# Shaping a nanobody against a Sphingobium MPN domain-containing protein

A glycine in a loop is the most distinctive residue of this site: with no side chain in the way, it lets a binder come close and pair backbone to backbone. The target is an MPN domain-containing protein from Sphingobium, and the binder is a nanobody. All structures and binding outcomes here are computed, not measured.

Target: MPFQANCELGAVDLYDAQGLLIERITLIGDHHSLAIDLAHLVPRLLACPCRTVILHHSHPSGRAEPSEADIAATRAVAGLLRLFGMQLHDHVIVGAQARFSFRGEGLI

Starting nanobody: QVQLVESGGGLVQAGGSLRLSCAASGNIRNIPLVGWYRQTPGSQRELVATINPGIGGFAGNTNYVDSVKGRFTISGDNAKNTVYLQMSSLKPEDTAVYYCNLSRSIFPENTEYSYWGQGTQVTVSS

Backbone model:
């Protein structure tokens, strides 16, 4: 298991059709699996007038580069949101000295 | 209710550098889009750079107009409620009034949800 830190290690920002923030959902826990965290959010996403989502995630290592598992999970979530008429606008990984944008790197 | 004050402009020789700052007063939590725009007299305001802030500060996707790519860097500091534009290798055509913009909309085309500063003049001499 990689090193795990407590506190604000991730968030999901929900936006309406005008791009205005509806809610920021903070992900806090002992373990962070992007796929598990996102799957628990689906019912909440379907219950709000959300059209656009931004994911934020930090790695305990301090590196911003996504793993293959991060890429696969991000693409799965983007596909799921699209089925419900929503868009994954971006997924941002925050490291100690660098940041990674999935949209900016063309991965979604 | 957000007030923005730009600073750091001035006169600089071509090839030089400037760092613009935009200090925000008021609650800027949950501002999803931050940008710098510039304007010359008689022209429309032009987008220069944007960044989507996130957890841990200004970590999201950045976008730059082609004419400044590789020369300008947008950044920010949440603890200081401040946004920056680092400008390097300045050219006379970069001469303009630079405006800070904070938008409550993640879509830059929705300008009605924006806060604007009063601008800071940048003049680049040959």

Numbering runs sequentially along each chain, without an antibody scheme. The glycine is target G19, and its partner is I106 in the binder's CDR3 loop. CDR1 meets target Y15 and L21, while CDR2 reaches target H56 and R99. Every mutation is in the binder, and each mutant is built from and compared with the incumbent, the best design so far.

## R104F, S105Q and Y113F

In CDR3, R104 grazes target G19, L20 and L21, S105 hydrogen-bonds to the target Q18 backbone, and Y113 rests on target L20. What happens to binding with these mutations?

Prediction: It probably deteriorates sharply. No reliable pose emerges, so contacts cannot identify the cause. Glutamine may be too long for serine's place, and phenylalanine removes arginine's charge.

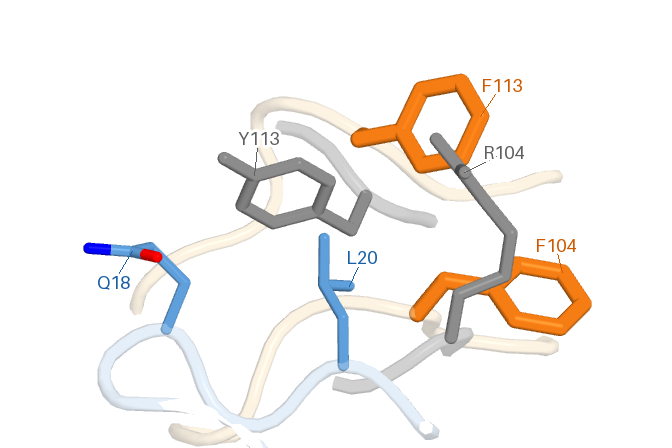
R104F and Y113F overlaid on the earlier pose near target Q18 and L20, with old side chains gray, new ones orange and target residues blue. These views use one predicted model apiece and draw its polar contacts as dashes; a bond that most other predictions lack is treated as absent in the text.

## I106G and Y113G

Besides its backbone bond, I106 packs against target Y15, G19, T52 and H89. Y113 covers target L20. Does this mutant lose affinity?

Prediction: Yes, a great deal, and its placement is uncertain. Glycines remove both packing side chains and may loosen CDR3.

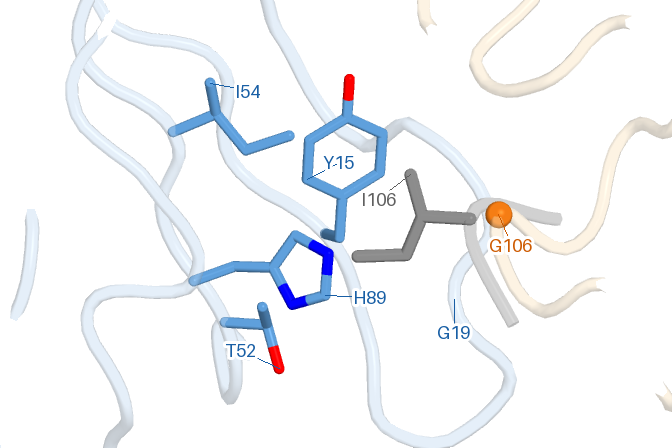
I106G overlaid on the earlier pose, with target Y15, G19, T52, I54 and H89.

## P32L and F107S

P32 in CDR1 touches target Y15, and F107 in CDR3 lies against target Q18 and G19. Do these mutations do anything to binding?

Prediction: Yes, they weaken it greatly, leaving no dependable pose. Serine cannot replace a broad aromatic surface, though losing proline's rigidity could also contribute.

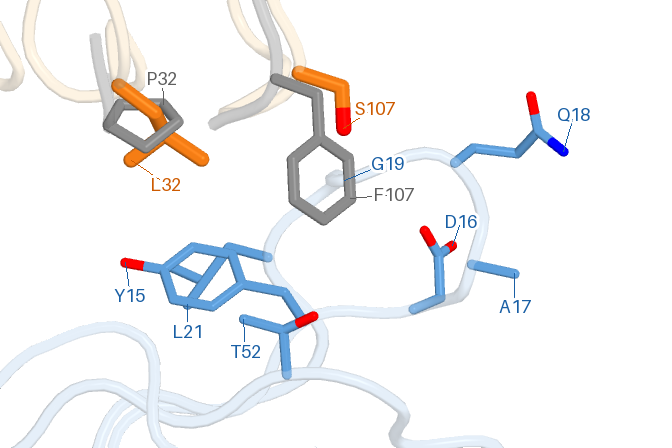
F107S and P32L with target Y15, Q18, G19 and L21.

## A59L

A59 in CDR2 packs against target R99. Does leucine weaken the interaction?

Prediction: No, it is essentially unaffected. L59 makes a backbone hydrogen bond to target R99, and binder N61 gains one to target S101. The larger side chain apparently finds little to pack against in this pose. The starting design remains the incumbent.

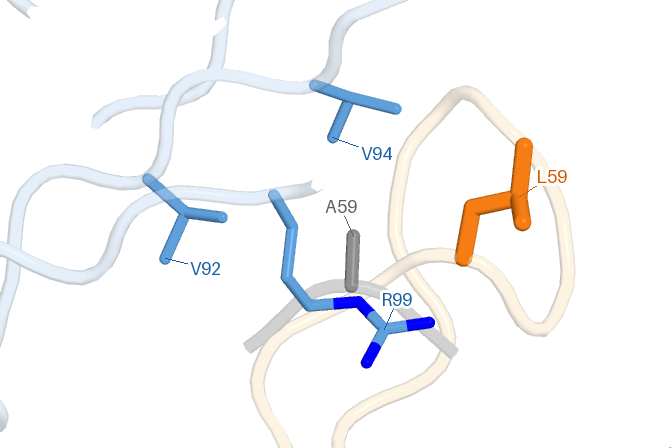
A59L with target V92, V94 and R99.

## F58Y and Y113F

F58 in CDR2 only brushes target R99, while Y113 sits on target L20. What happens when one ring gains a hydroxyl and the other loses one?

Prediction: Binding probably stays level. Y58 remains peripheral, and F113 touches target Q18 as well as L20. Neither hydroxyl seems important, which makes Y113F an unlikely cause of the first mutant's decline. The incumbent stays.

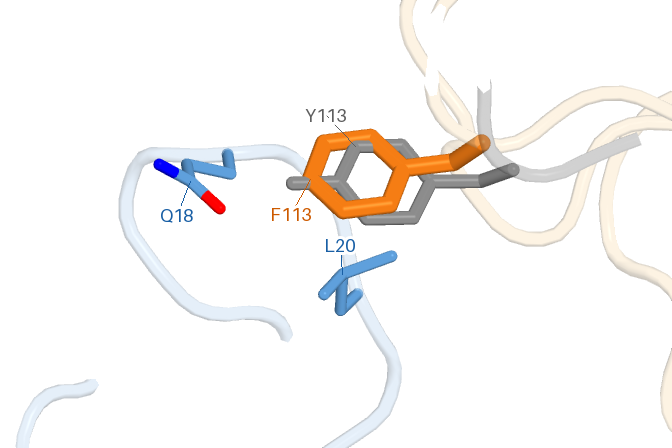
Y113F with target Q18 and L20.

## P32I, G56K and I106L

P32 contacts target Y15, G56 in CDR2 bonds through its backbone to target R99, and I106 nestles among target Y15, G19, T52 and H89. Does this mutant lose affinity?

Prediction: Yes, affinity is lost. I32 and L106 still reach target Y15, and L106 keeps the backbone bond. However, the pose shifts, K56 has no lasting contact and binder N30 leaves target L21. Lysine may sit poorly near the positive target R99, but its effect is not isolated.

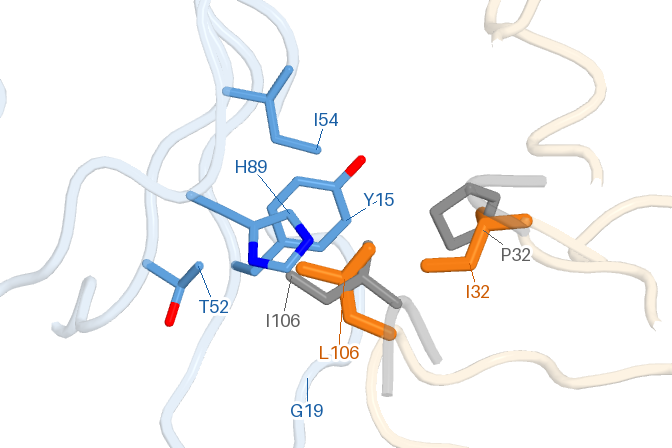
I106L and P32I with target Y15, G19, T52, I54 and H89.

## F58H and R104T

F58 is at the fringe of target R99, and R104 skims target G19, L20 and L21. Do these mutations affect binding at all?

Prediction: Yes, they weaken it severely, and no convincing pose remains. Such light contacts do not explain the drop, although this is another mutant lacking R104.

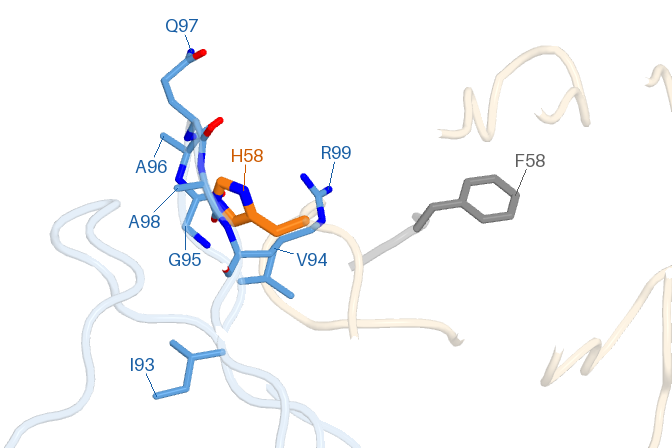
F58H overlaid on the earlier pose, with target V94, G95 and R99.

## R104H, I106H and F107V

These CDR3 residues all border target G19: R104 lightly, I106 with a backbone bond and F107 while also covering target Q18. Do the mutations weaken the interaction?

Prediction: Yes, greatly, and the binder cannot be placed with confidence. A polar ring may fit badly where isoleucine packs, and valine covers less than phenylalanine, but any of the mutations could be responsible.

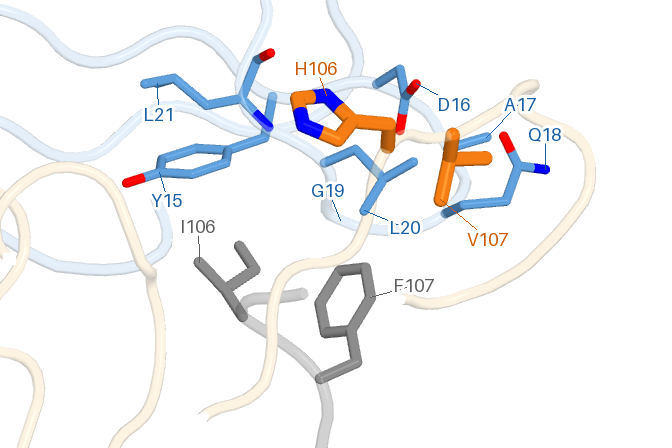
I106H and F107V overlaid on the earlier pose, with target Y15, Q18 and G19.

## N30T and F107I

N30 in CDR1 leans on target L21, and F107 on target Q18 and G19. What happens to binding with threonine and isoleucine here?

Prediction: It probably deteriorates. Both new residues keep the same partners, so the contacts offer no clear explanation. A flat ring may cover this loop better than a branched chain.

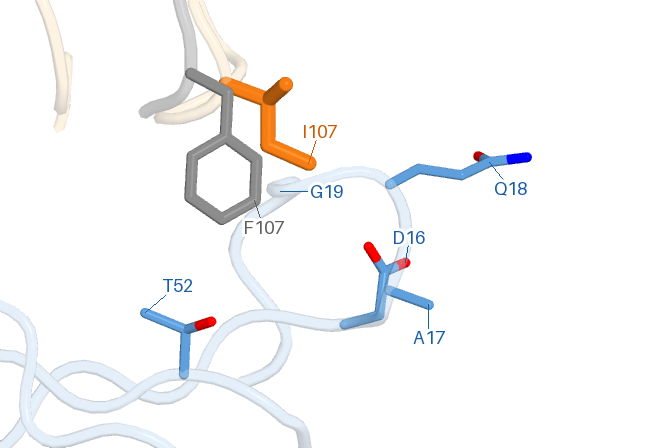
F107I with target Q18, G19 and T52.

## P32M and G54V

P32 packs against target Y15, while G54 in CDR2 scarcely reaches target H56. Does this mutant lose affinity?

Prediction: No, it gains affinity and becomes the incumbent. In a shifted pose, M32 spans target Y15 and L21, and V54 meets target V92 and R99. Binder F107 adds target T52, while N30 releases target L21. Extra nonpolar packing plausibly helps, though the credit cannot be divided.

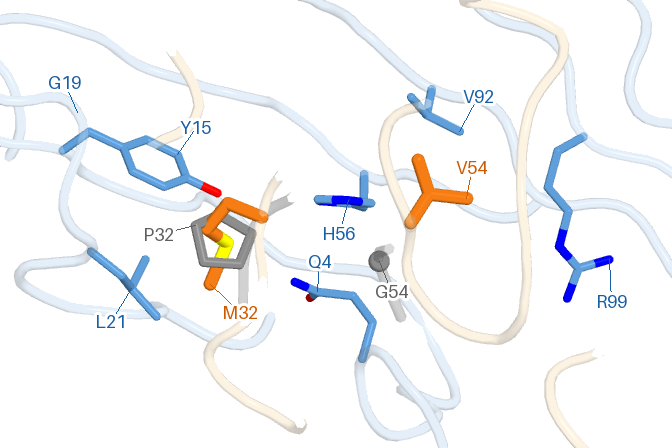
P32M and G54V with target Y15, L21, H56, V92 and R99.

## N52L, P53L and I55R

In CDR2, N52 has no stable partner, P53 touches target F3, and I55 now packs against target N6, C7, R24 and H56. Do these mutations do anything to binding?

Prediction: Yes, they strengthen it, and all are carried forward. L52 reaches target I54, a natural nonpolar partner, while L53 makes no lasting contact. R55 lies against target A11, H56 and, despite their like charges, R24. Binder A59 gains target V92 and N61 bonds to target D90, though S105 stops packing on target G19. The benefit may come from reseating CDR2 as a whole.

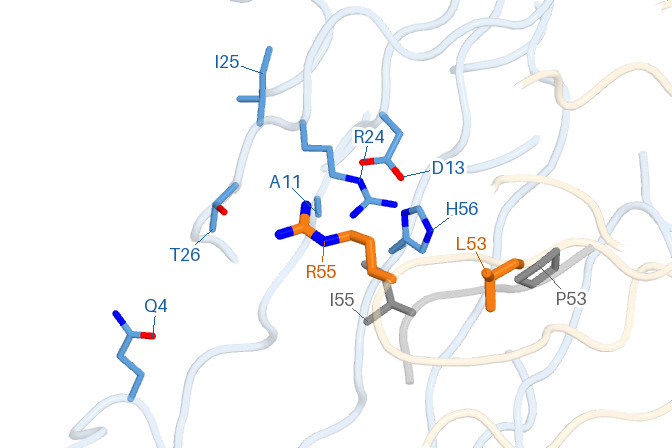
I55R and P53L with target A11, R24 and H56.

## A59L

In this incumbent, A59 rests on target V92. Does leucine weaken the interaction here?

Prediction: No, the interaction tightens, making this the new incumbent. L59 packs against target V94 and bonds through its backbone to target R99. The pose shifts, parting binder R55 from target R24 and breaking the bond from binder N61 to target D90. The mutation was neutral earlier, so the intervening changes probably bring a nonpolar strand surface within its reach.

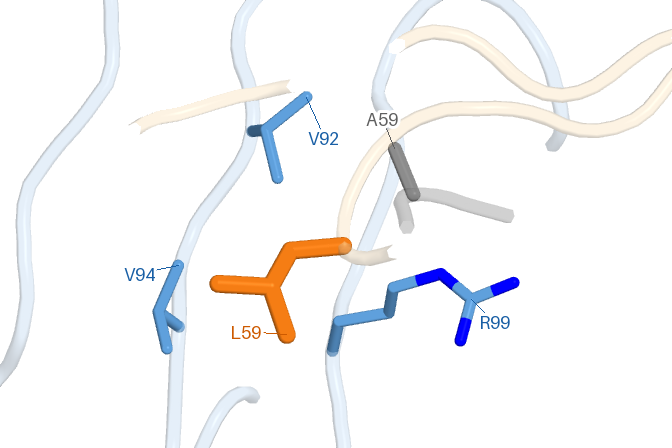
A59L with target V92, V94 and R99.

## I51V and F58R

Both CDR2 residues make only glancing contact with target R99. What happens to binding when they are replaced?

Prediction: It probably deteriorates. V51 has no steady partner. R58 packs on target V94 and bonds to the target G95 backbone, while binder L59 loses V94. Arginine may displace a better nonpolar contact, though I51V could share the blame.

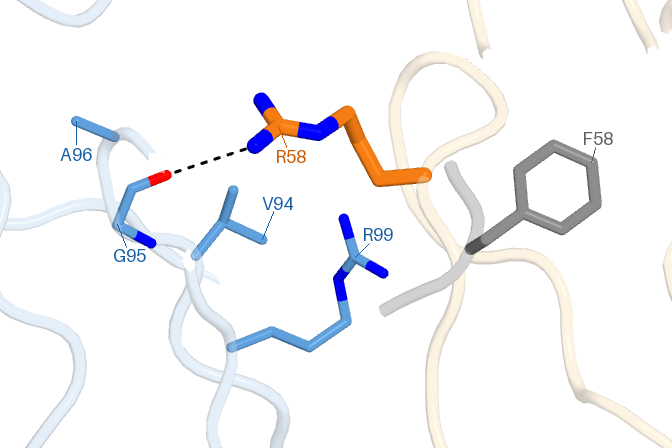
F58R with target V94, G95, A96 and R99, the old binder overlaid on the new pose.

## R104Y

R104 just grazes target G19 and L20. Does the tyrosine mutant lose affinity?

Prediction: Yes, and the loss is large. Y104 is equally peripheral, yet distant binder L59 loses both its packing on target V94 and its bond to target R99. Every mutant lacking R104 fares much worse, and this one isolates the position. Arginine may support the loop's shape or supply useful charge, which its direct contacts would not reveal.

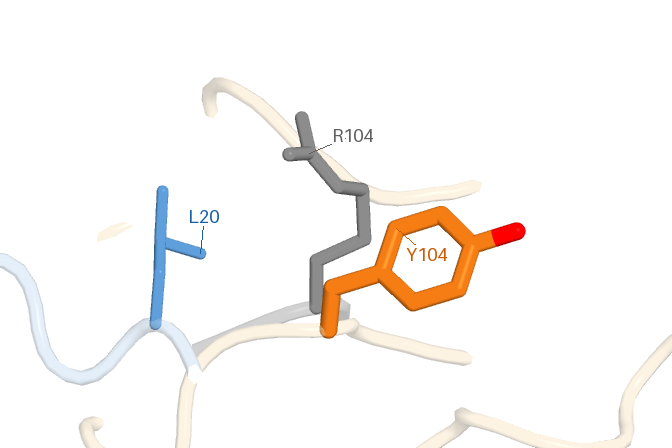
R104Y beside target L20.

## R55K and I106Q

R55 now hydrogen-bonds to target H56 and the target L9 backbone, and packs on target H56 and H57. I106 contacts target Y15, G19, T52, I54 and H89. Do these mutations affect binding?

Prediction: Yes, they weaken it drastically, with no trustworthy pose. Lysine keeps the charge but lacks arginine's flat array of hydrogen-bond donors, and glutamine brings polarity to a packing site. Either could be costly.

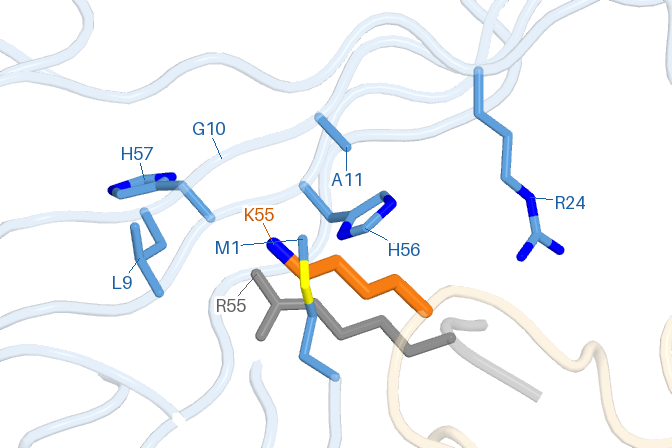
R55K with target L9, R24, H56 and H57.

## V54N and L59S

V54 now touches target H56, and L59 covers target V94 while bonding to target R99. Do polar replacements weaken the interaction?

Prediction: Yes, they do. N54 keeps target H56, and S59 bonds to and packs on target R99 but misses V94. Binder L52 loses target I54, and I106 loses target T52. Binder R55 gains a salt bridge to target D13 and a hydrogen bond to target T26, which apparently cannot offset the lost packing.

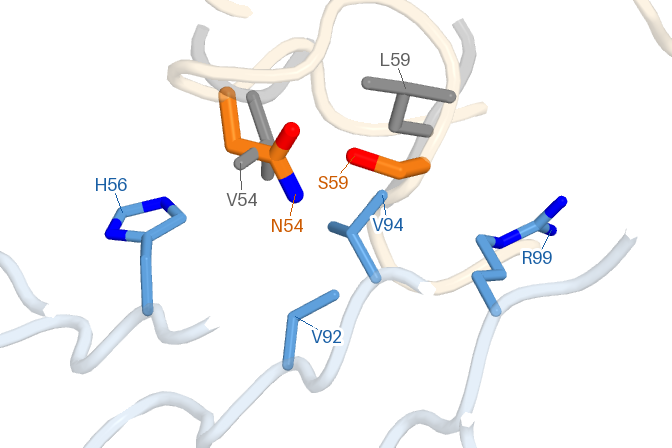
L59S and V54N with target H56, V92, V94 and R99.

## L52I and L59P

These CDR2 leucines pack against target I54 and V94, respectively. What happens to binding with isoleucine and proline?

Prediction: It probably deteriorates. I52 touches target H89 instead, P59 keeps the backbone bond to target R99 without reaching V94, and binder I106 loses target T52. Both replacements are nonpolar, so shape and reach seem to matter too.

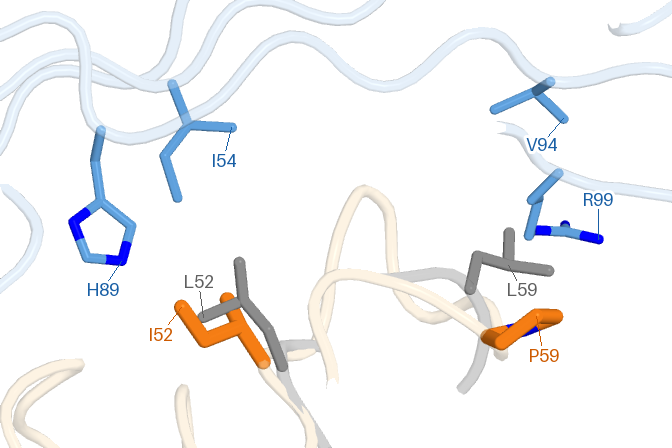
L59P and L52I with target I54, H89, V94 and R99.

## F107Y

F107 now lies against target Q18, G19, T52 and H89. Does the tyrosine mutant lose affinity?

Prediction: No, affinity is preserved. Y107 still covers target Q18 and G19, and trades packing on target T52 and H89 for a hydrogen bond to T52. The exchange seems roughly even, and the incumbent keeps F107.

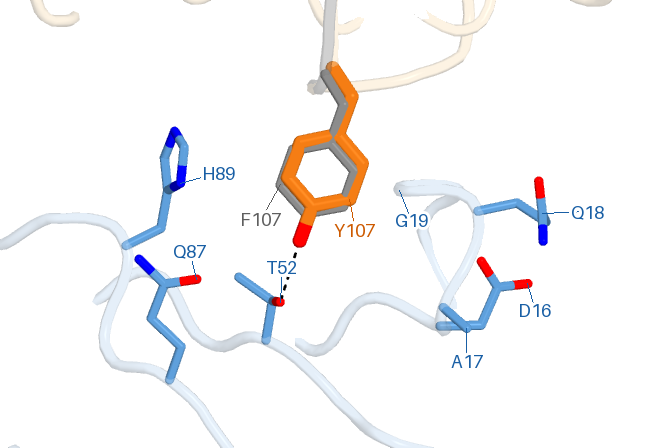
F107Y with target Q18, G19, T52 and H89.

## S105T and I106V

S105 bonds to the target Q18 backbone, and I106 stretches from target Y15 and G19 to T52, I54 and H89. Do these conservative mutations do anything to binding?

Prediction: Yes, they weaken it greatly. T105 adds a bond to the target G19 backbone, and V106 keeps its own, but no longer reaches target T52, I54 or H89. The shorter side chain is the likelier cause, although threonine's branching may also strain the loop.

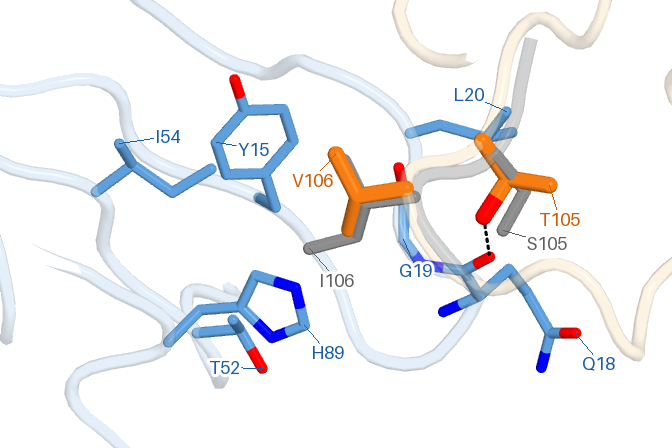
I106V and S105T with target Y15, Q18, G19, T52, I54 and H89.

## The resulting design

The best design carries P32M, N52L, P53L, G54V, I55R and A59L. It is predicted to bind far better than the start, with a confidently modelled interface.

Final nanobody: QVQLVESGGGLVQAGGSLRLSCAASGNIRNIMLVGWYRQTPGSQRELVATILLVRGGFLGNTNYVDSVKGRFTISGDNAKNTVYLQMSSLKPEDTAVYYCNLSRSIFPENTEYSYWGQGTQVTVSS

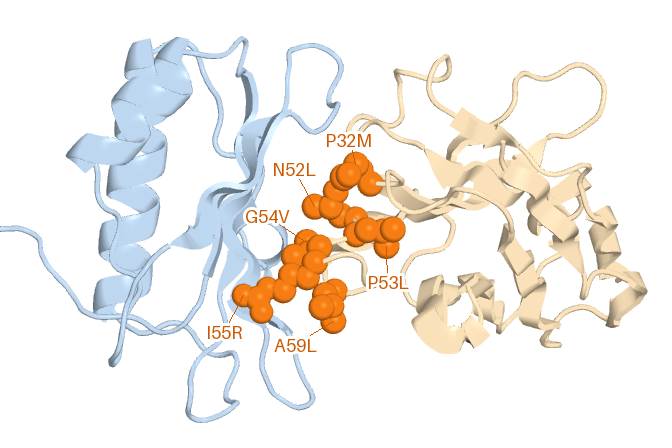
The whole final complex, with the target pale blue, the binder pale orange and side chains that differ from the start as orange spheres.

## What this target wants

The predictions favor leaving CDR3 intact around target Q18 and G19. Binder S105 and N110 supply hydrogen bonds to the target backbone, while I106 pairs with G19 and packs into the neighboring surface. Every mutant replacing I106 fares worse, though each also carries other mutations. Positions 107 and 113 accept phenylalanine or tyrosine, and R104 is worth keeping despite its slight contact.

Elsewhere they favor nonpolar side chains with enough reach: M32 on target Y15 and L21, L52 on target I54, V54 on target H56, and L59 on target V94. R55 contributes hydrogen bonds to target L9 and H56, and the backbone of binder L59 and G60 holds target R99. Of these gains, only leucine at 59 is isolated, and it depends on the surrounding design.

The predictions argue against shortening the packing side chains or making them polar, losing the ring at 107, and trading nonpolar contact for extra hydrogen bonds.